Side-chain substitutions in a minibinder against a DUF3077 domain-containing protein

The binder covered a largely nonpolar helical surface of a DUF3077 domain-containing protein from Gammaproteobacteria, together with a loop near the target's N terminus. The first two helices of the 86-residue minibinder supplied the contacts. All structures and changes in binding described here came from computation, not experiment.

Target sequence: MSLGNWNGLLPKHEAIKEMSTDELRKTADSTKEYACVLAHGISGIGNLLACTASNGETGLSDQAVTSVGWMLESMGTLISNLVDTQAAAEYHLQAKLPRA

Starting binder sequence: SEKEREESYKQLASLIAHIEDLRDNVEKNSSDDDKVAKKLYSILSDIIKSLKGLLAFAIKPGKGGEVDDDEAEEEVEELIEEAKNQ

The two are predicted to dock like this:
């Protein structure tokens, strides 16, 4: 399985530029929320691993450690892509809003 | 492209299926009184839910009303099931 190709998951810059104000707002809000929840999940997993490793109570098999590693790598890449999409959506949203 | 979108949907579905398997293995390999395993199971469940939401969001084209939310959720589960079967 190729883990490095997320290119089709989120709208590209060209598609974001064509979005309406409502679409831009939804995109920015949704990508922000998904990134925050994923980051919180990473933080929770990291805390549990640090606590259990420090106590020597980790019962995870080698396969489980590998699976957690792949999950964290994928989540990190997804967060990066979500933040990039959020920034693009916010940029174009601000460009279309009337000055306040 | 459309091919890149389809491949990305399958890749995310495969990630979700992988995490579901990890969660199930955590439960299977732990005792009922293992507090660390229970916390891990809960965290993985929340991650799975969020990733399913992300996949459903990605399937919708970004214009409201083109793909019904219930239809997107059904396609998400179909994609995950396909990823499990390979």
């Amino acid at each position: 399985m190729s883990l490095g190709n997320w290119n089709g998951l989120l709208p590209k810059h060209e598609a974001i530029k064509e979005m309406s104000t409502d679409e831009l707002r939804k995109t920015a809000d949704s990508t922000k929320e998904y990134a925050c929840v994923l980051a919180h999940g990473i933080s929770g997993i990291g805390n549990l691993l640090a606590c259990t490793a420090s106590n020597g109570e980790t019962g995870l098999s080698d396969q489980a450690v590998t699976s957690v590693g792949w999950m964290l790598e994928s989540m990190g890449t997804l967060i990066s892509n979500l933040v990039d999409t959020q920034a693009a959506a916010e940029y174009h949203l601000q460009a279309k809003l009337p000055r306040a | 492209s459309e091919k890149e979108r389809e491949e990305s949907y399958k890749q995310l579905a495969s990630l979700i299926a992988h995490i579901e398997d990890l969660r199930d293995n955590v439960e299977k390999n732990s005792s009922d009184d293992d507090k660390v395993a229970k916390k891990l199971y809960s965290i993985l469940s929340d991650i799975i839910k969020s990733l399913k939401g992300l996949l459903a969001f990605a399937i919708k084209p970004g214009k409201g009303g083109e793909v019904d939310d219930d239809e997107a959720e059904e396609e998400v589960e179909e994609l995950i099931e396909e990823a499990k079967n390979q």

Each candidate was compared with the parent sequence, meaning the best design up to that point. Target residues are labelled as such, and all other residues belong to the binder.

The first candidate, S50M+G62N, was predicted to bind more weakly than the starting design. In helix 2, S50 had rested against target V37, while G62 had no lasting contact. The new complex could not be modelled reliably, so crowding by the longer methionine was only a possible explanation.

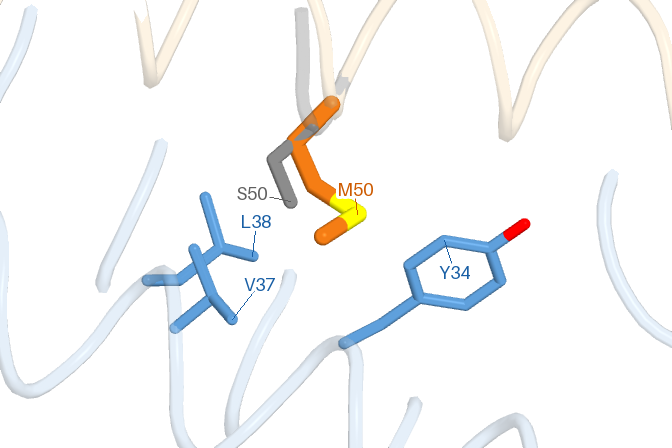
S50M near target Y34, V37 and L38, with the old side chain in gray, the new one in orange and target residues in blue. The close-ups each come from a single predicted structure, whose polar contacts are dashed; the text goes by what most predictions agree on, which may be fewer bonds.

Y9Q, in helix 1, was predicted to improve binding. The tyrosine had grazed target G8, and the glutamine only brushed target L9, suggesting an indirect effect. Elsewhere, L15, F57 and P61 gained contacts with target W70, L10 and P11, respectively, while L22 lost target A64 and V68. Removing a bulky ring at the rim may have let the helices settle differently. This candidate became the parent sequence.

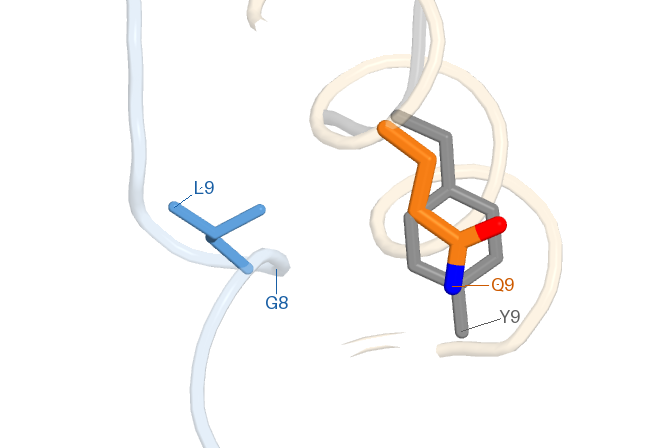
Y9Q beside target G8 and L9.

K63Y+G65D left predicted binding essentially unchanged. K63, in helix 2, had scarcely reached target E23, whereas the tyrosine lay against target L10 and P11. The aspartate, at a previously uninvolved loop position, brought a like charge near target E23, and P61 lost contact with target P11. Gains and costs may have cancelled, and the pair was not retained.

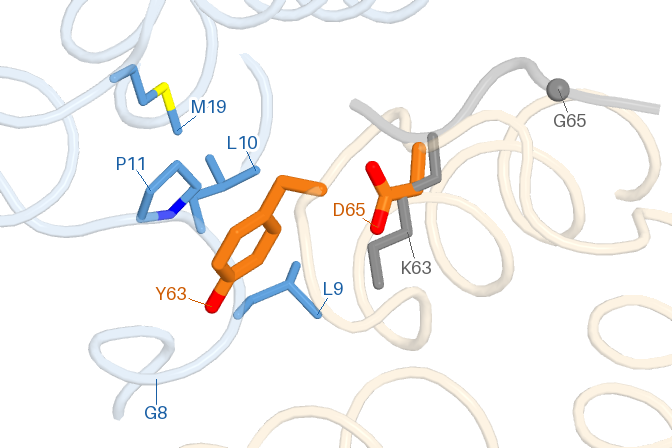
K63Y+G65D near target L10, P11 and M19, with the old binder overlaid on the new pose.

L12G+G53L was predicted to impair binding severely. L12 had nestled against target W6 and L9, and the backbone of G53 had hydrogen-bonded to target Y34. No dependable model of the complex emerged. Glycine presumably removed a hydrophobic anchor, and leucine may have obstructed the close approach to the target tyrosine, but the two effects could not be separated.

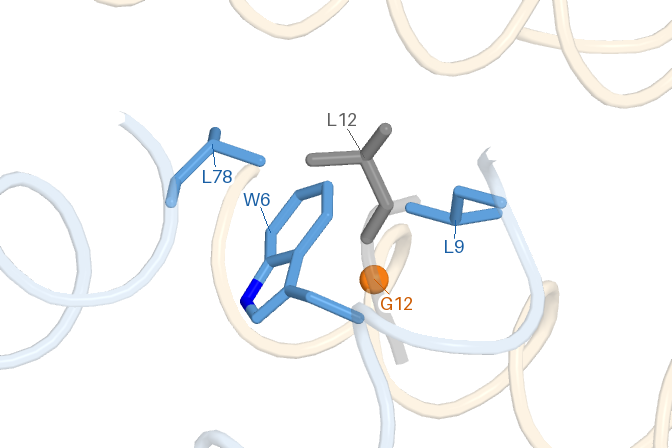
L12G among target W6, L9 and L78.

With H18S+G53S, the design was predicted to bind more weakly. H18 had hydrogen-bonded to target S67 and packed against target S67 and W70, whereas the shorter serine held no consistent contact. S53 preserved the backbone hydrogen bond to target Y34 and added packing against it. Loss of the histidine therefore seemed the likelier cause, although neither substitution was tested alone.

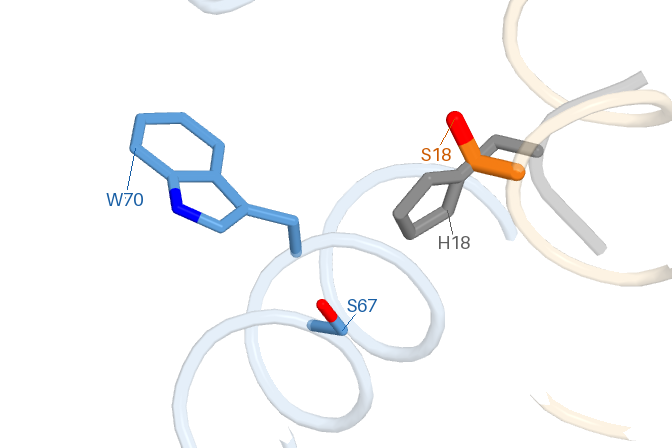
H18S next to target S67 and W70.

I19A+S50A was predicted to bind more tightly. Each alanine kept its predecessor's partner, target M71 for position 19 and target V37 for position 50. L15 and I47 now also reached target M71, and L22 regained target A64, although I43 lost target I45. A smaller residue at 19 may have let its neighbors close around the methionine, while alanine at 50 plausibly suited both the helix and the nonpolar valine better than serine. Both entered the parent sequence.

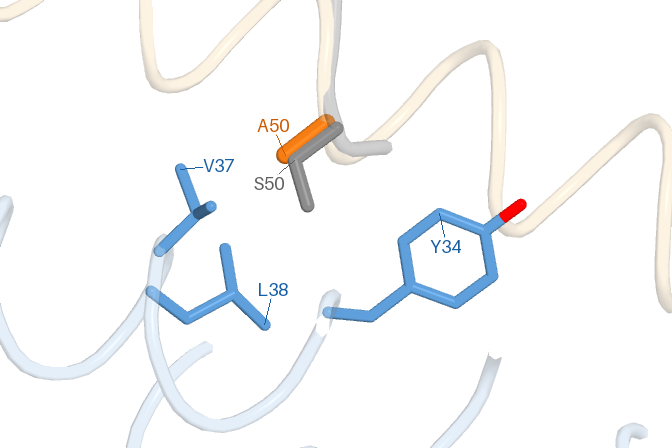
S50A facing target Y34, V37 and L38.

Weaker binding was predicted for Q11D+A58S. Q11 had hydrogen-bonded to the backbone of target L3 and leaned on target W6, but the shorter aspartate only skimmed target N5 and W6. S58 still met target L9, placing a hydroxyl beside a nonpolar side chain, and P61 lost target P11. Either substitution could have loosened the hold on the target loop.

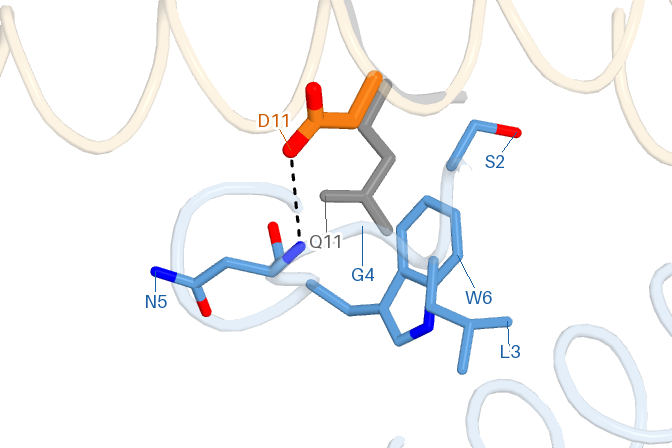
Q11D alongside target residues S2 through W6.

Q9G+K63I was predicted to bind much more weakly. Position 9 remained in marginal contact with target L9. In this parent sequence K63 formed a salt bridge with target E23, which isoleucine replaced with packing against target M19 and E23. F57 and P61 also lost target T27 and P11, respectively. The missing charge pair and a helix destabilized by glycine were both plausible causes.

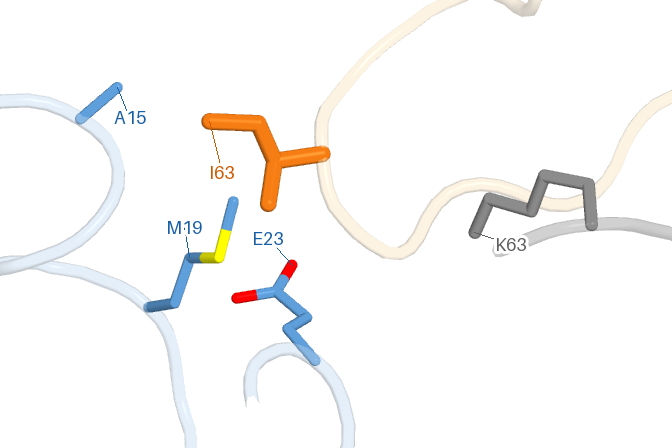
K63I near target A15, M19 and E23, with the old binder superimposed on the new pose.

The pair Q11A+L15F was predicted to impair binding. Alanine gave up the hydrogen bond to target L3 and most of the contact with target W6. L15 had sat against target W70, M71 and S74, and phenylalanine kept the latter two while exchanging target W70 for target W6 and M75. The ring's wider reach apparently either fitted poorly or failed to offset the loss at position 11.

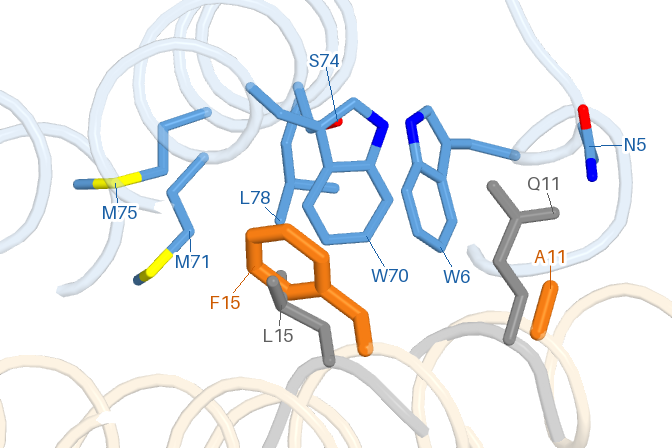
Q11A+L15F with target W6, W70, M71, S74 and M75.

L15E alone was predicted to bind more weakly. Glutamate touched target W6 in place of the leucine's partners, target W70, M71 and S74, and A19 lost target M71 as well. This patch probably needed a nonpolar side chain, since burying a carboxylate without a compensating charge is costly.

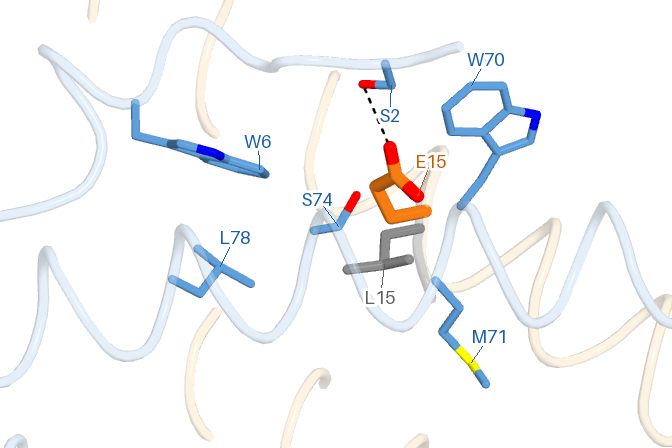
L15E amid target W6, W70, M71, S74 and L78.

For Q11K+P61L, tighter binding was predicted. Lysine maintained the packing on target W6 and hydrogen-bonded to the backbone of target N5 instead of target L3. Nearby, S8 switched its hydrogen bonding from the backbone of target G8 to that of target W6 and N7, and E4 gained target N7. Leucine met target P11 as proline had, though F57 lost target L10. A better fit to the loop or a more regular helix 2 without proline could have accounted for the gain, and both substitutions joined the parent sequence.

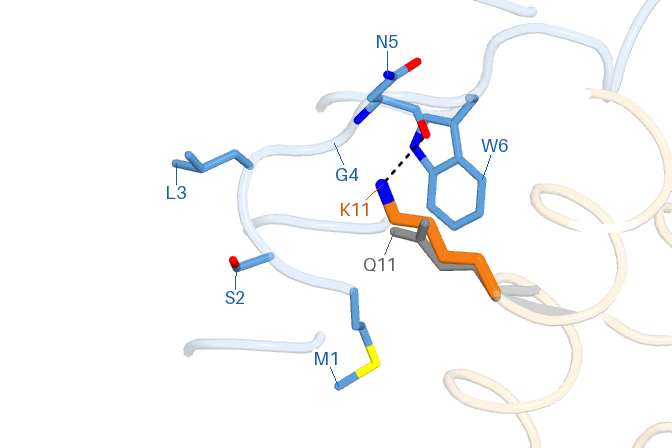
Q11K beside target residues M1 through W6.

K11D+L54T was predicted to impair binding. Aspartate still contacted target W6 but lacked the hydrogen bond to target N5, and E4 lost its salt bridge with target K12. L54 had packed among target Y34, L78 and L82, which the smaller, more polar threonine hardly reached. Both the loop contact and this hydrophobic cluster may have contributed.

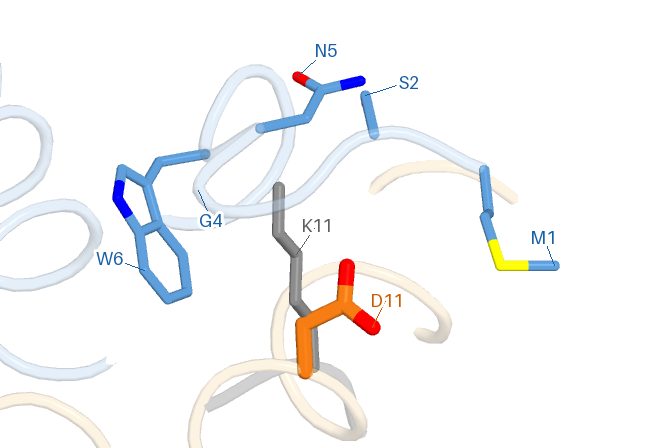
K11D near target G4, N5 and W6.

K39E made no appreciable difference to predicted binding. The lysine in helix 2 had hydrogen-bonded to target N47 and lain against target L48, and glutamate kept only the packing. The hydrogen bond and the sign of the charge thus appeared to matter little here. The parent sequence kept K39.

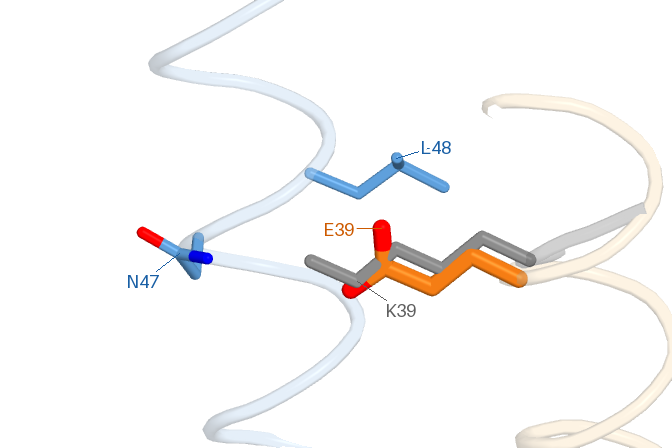
K39E next to target N47 and L48.

The candidate carrying S8L+I47V was predicted to bind more weakly. Leucine replaced the serine's hydrogen bonds to the loop with packing against target W6, G8 and L9. Valine, one carbon smaller than isoleucine, held target M75 but no longer reached target G41. The binder shifted, losing the E4 salt bridge and the K11 hydrogen bond. Added bulk at the loop or reduced bulk in the middle of helix 2 could have displaced it.

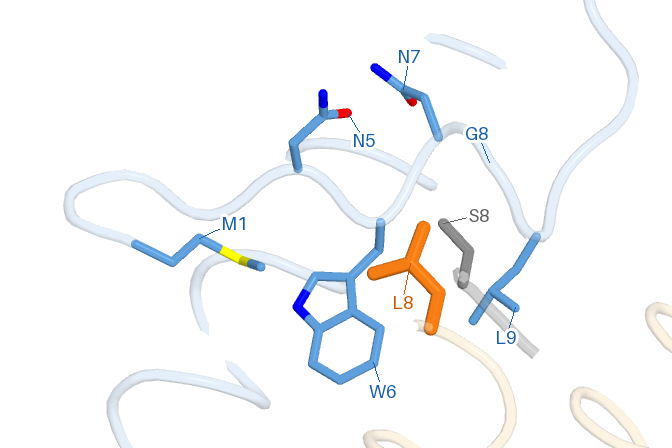
S8L against target residues N5 through L9.

With L61I, predicted binding stayed about the same. Isoleucine packed against target P11 just as leucine had, and F57 recovered target L10. Either aliphatic side chain seemed adequate against the proline ring, and L61 was retained.

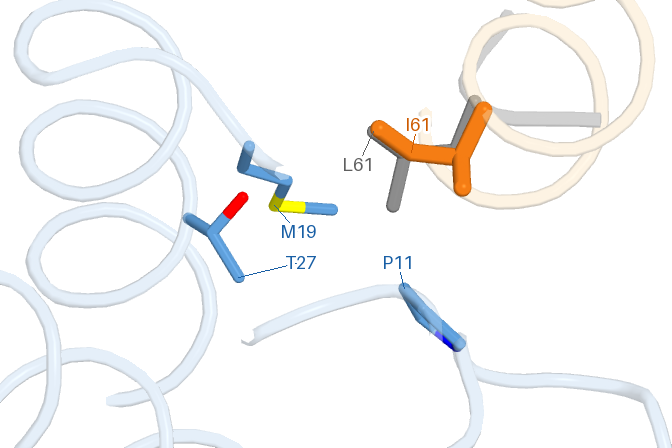
L61I with target P11, M19 and T27.

S8Y+I43Q was predicted to impair binding. Tyrosine hydrogen-bonded to target N5 and covered target W6, G8 and L9, but gave up the serine's bonds to the loop backbone. Glutamine remained against target G44, while neighboring V36 lost target L48 and K39 lost its bond to target N47. The ring may have been too large for the loop, or the amide too polar for the flat surface at the target glycine.

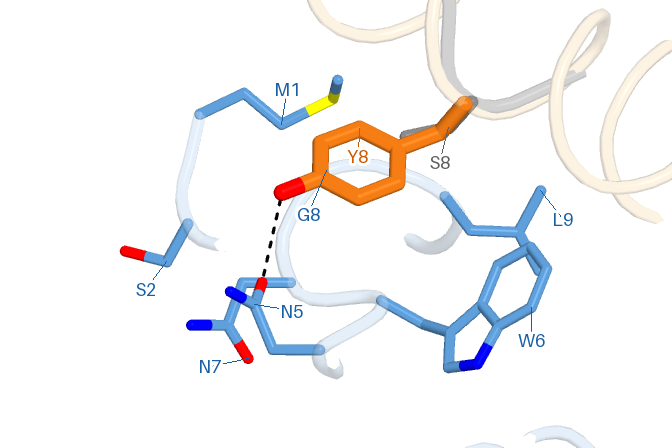
S8Y alongside target residues N5 through L9.

S8G was predicted to bind about as tightly as the parent sequence. Glycine made only glancing contact with target W6, N7 and L9, without the serine's hydrogen bonds, while L15 gained target W6 and E4 lost target N7. Those bonds therefore seemed dispensable, suggesting that any harm from leucine or tyrosine here had come from their size. S8 was kept.

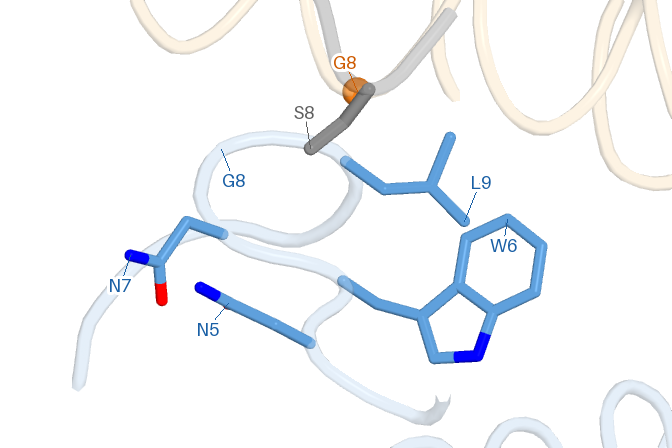
S8G near target W6, N7 and L9.

Much weaker binding was predicted for K11A+L51V. Alanine still touched target W6 but lost the hydrogen bond to target N5, and S8 moved its bonds from the backbone of target W6 and N7 to that of target N5 and G8. L51 had packed against target L38, which valine only grazed. A gap in the hydrophobic interface may have compounded the change at the loop, although neither effect was isolated.

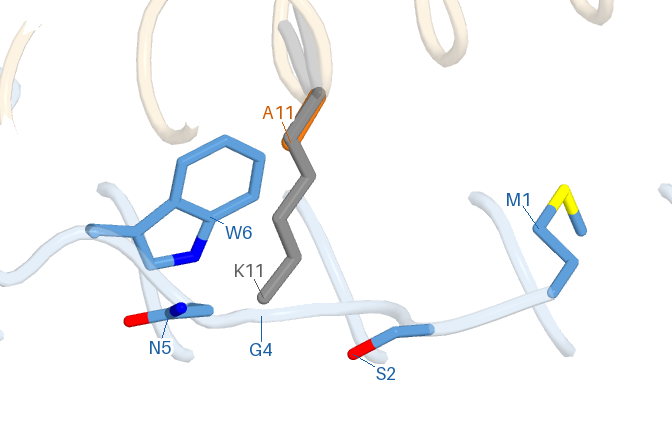
K11A beside target G4, N5 and W6.

The best design overall carried Y9Q+Q11K+I19A+S50A+P61L and was predicted to bind far more tightly than the starting design, with a confidently modelled interface.

Final binder sequence: SEKEREESQKKLASLIAHAEDLRDNVEKNSSDDDKVAKKLYSILSDIIKALKGLLAFAIKLGKGGEVDDDEAEEEVEELIEEAKNQ

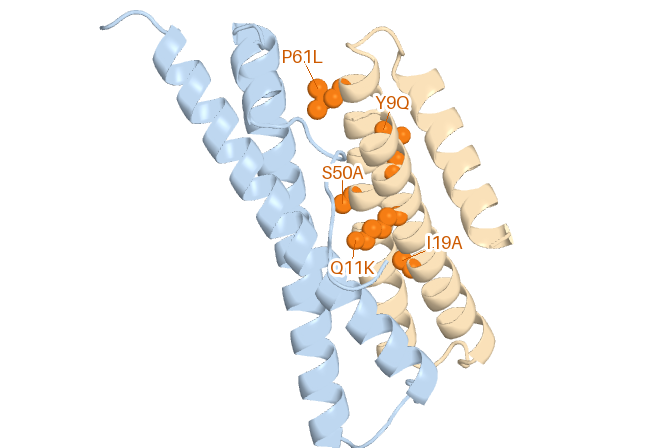
The whole final complex, with the target in pale blue, the binder in pale orange and side chains that differ from the start as orange spheres.

Against the target helices, the predictions favored a nonpolar face with well-matched side-chain sizes. L15 covered target M71 and S74, I43 and I47 lay over target G44 and G41, L51 met target L38, and L54 sat among target Y34, L78 and L82. Small residues were favored between them, namely alanine at 19 and 50 and glycine at 53, with H18 supplying a hydrogen bond to target S67. Along the target loop, the preferred arrangement was L12 against target W6 and L9, a long hydrogen-bond donor such as lysine at 11, serine or glycine at 8, glutamine at 9, and leucine or isoleucine at 61. Position 39 accepted either charge.

The predictions argued against a negative charge at 15. On the less certain evidence of paired substitutions, they also disfavored bulk at 8, 50 or 53, shorter side chains at 11, 12, 18, 47 or 51, and polar replacements at 43 or 54.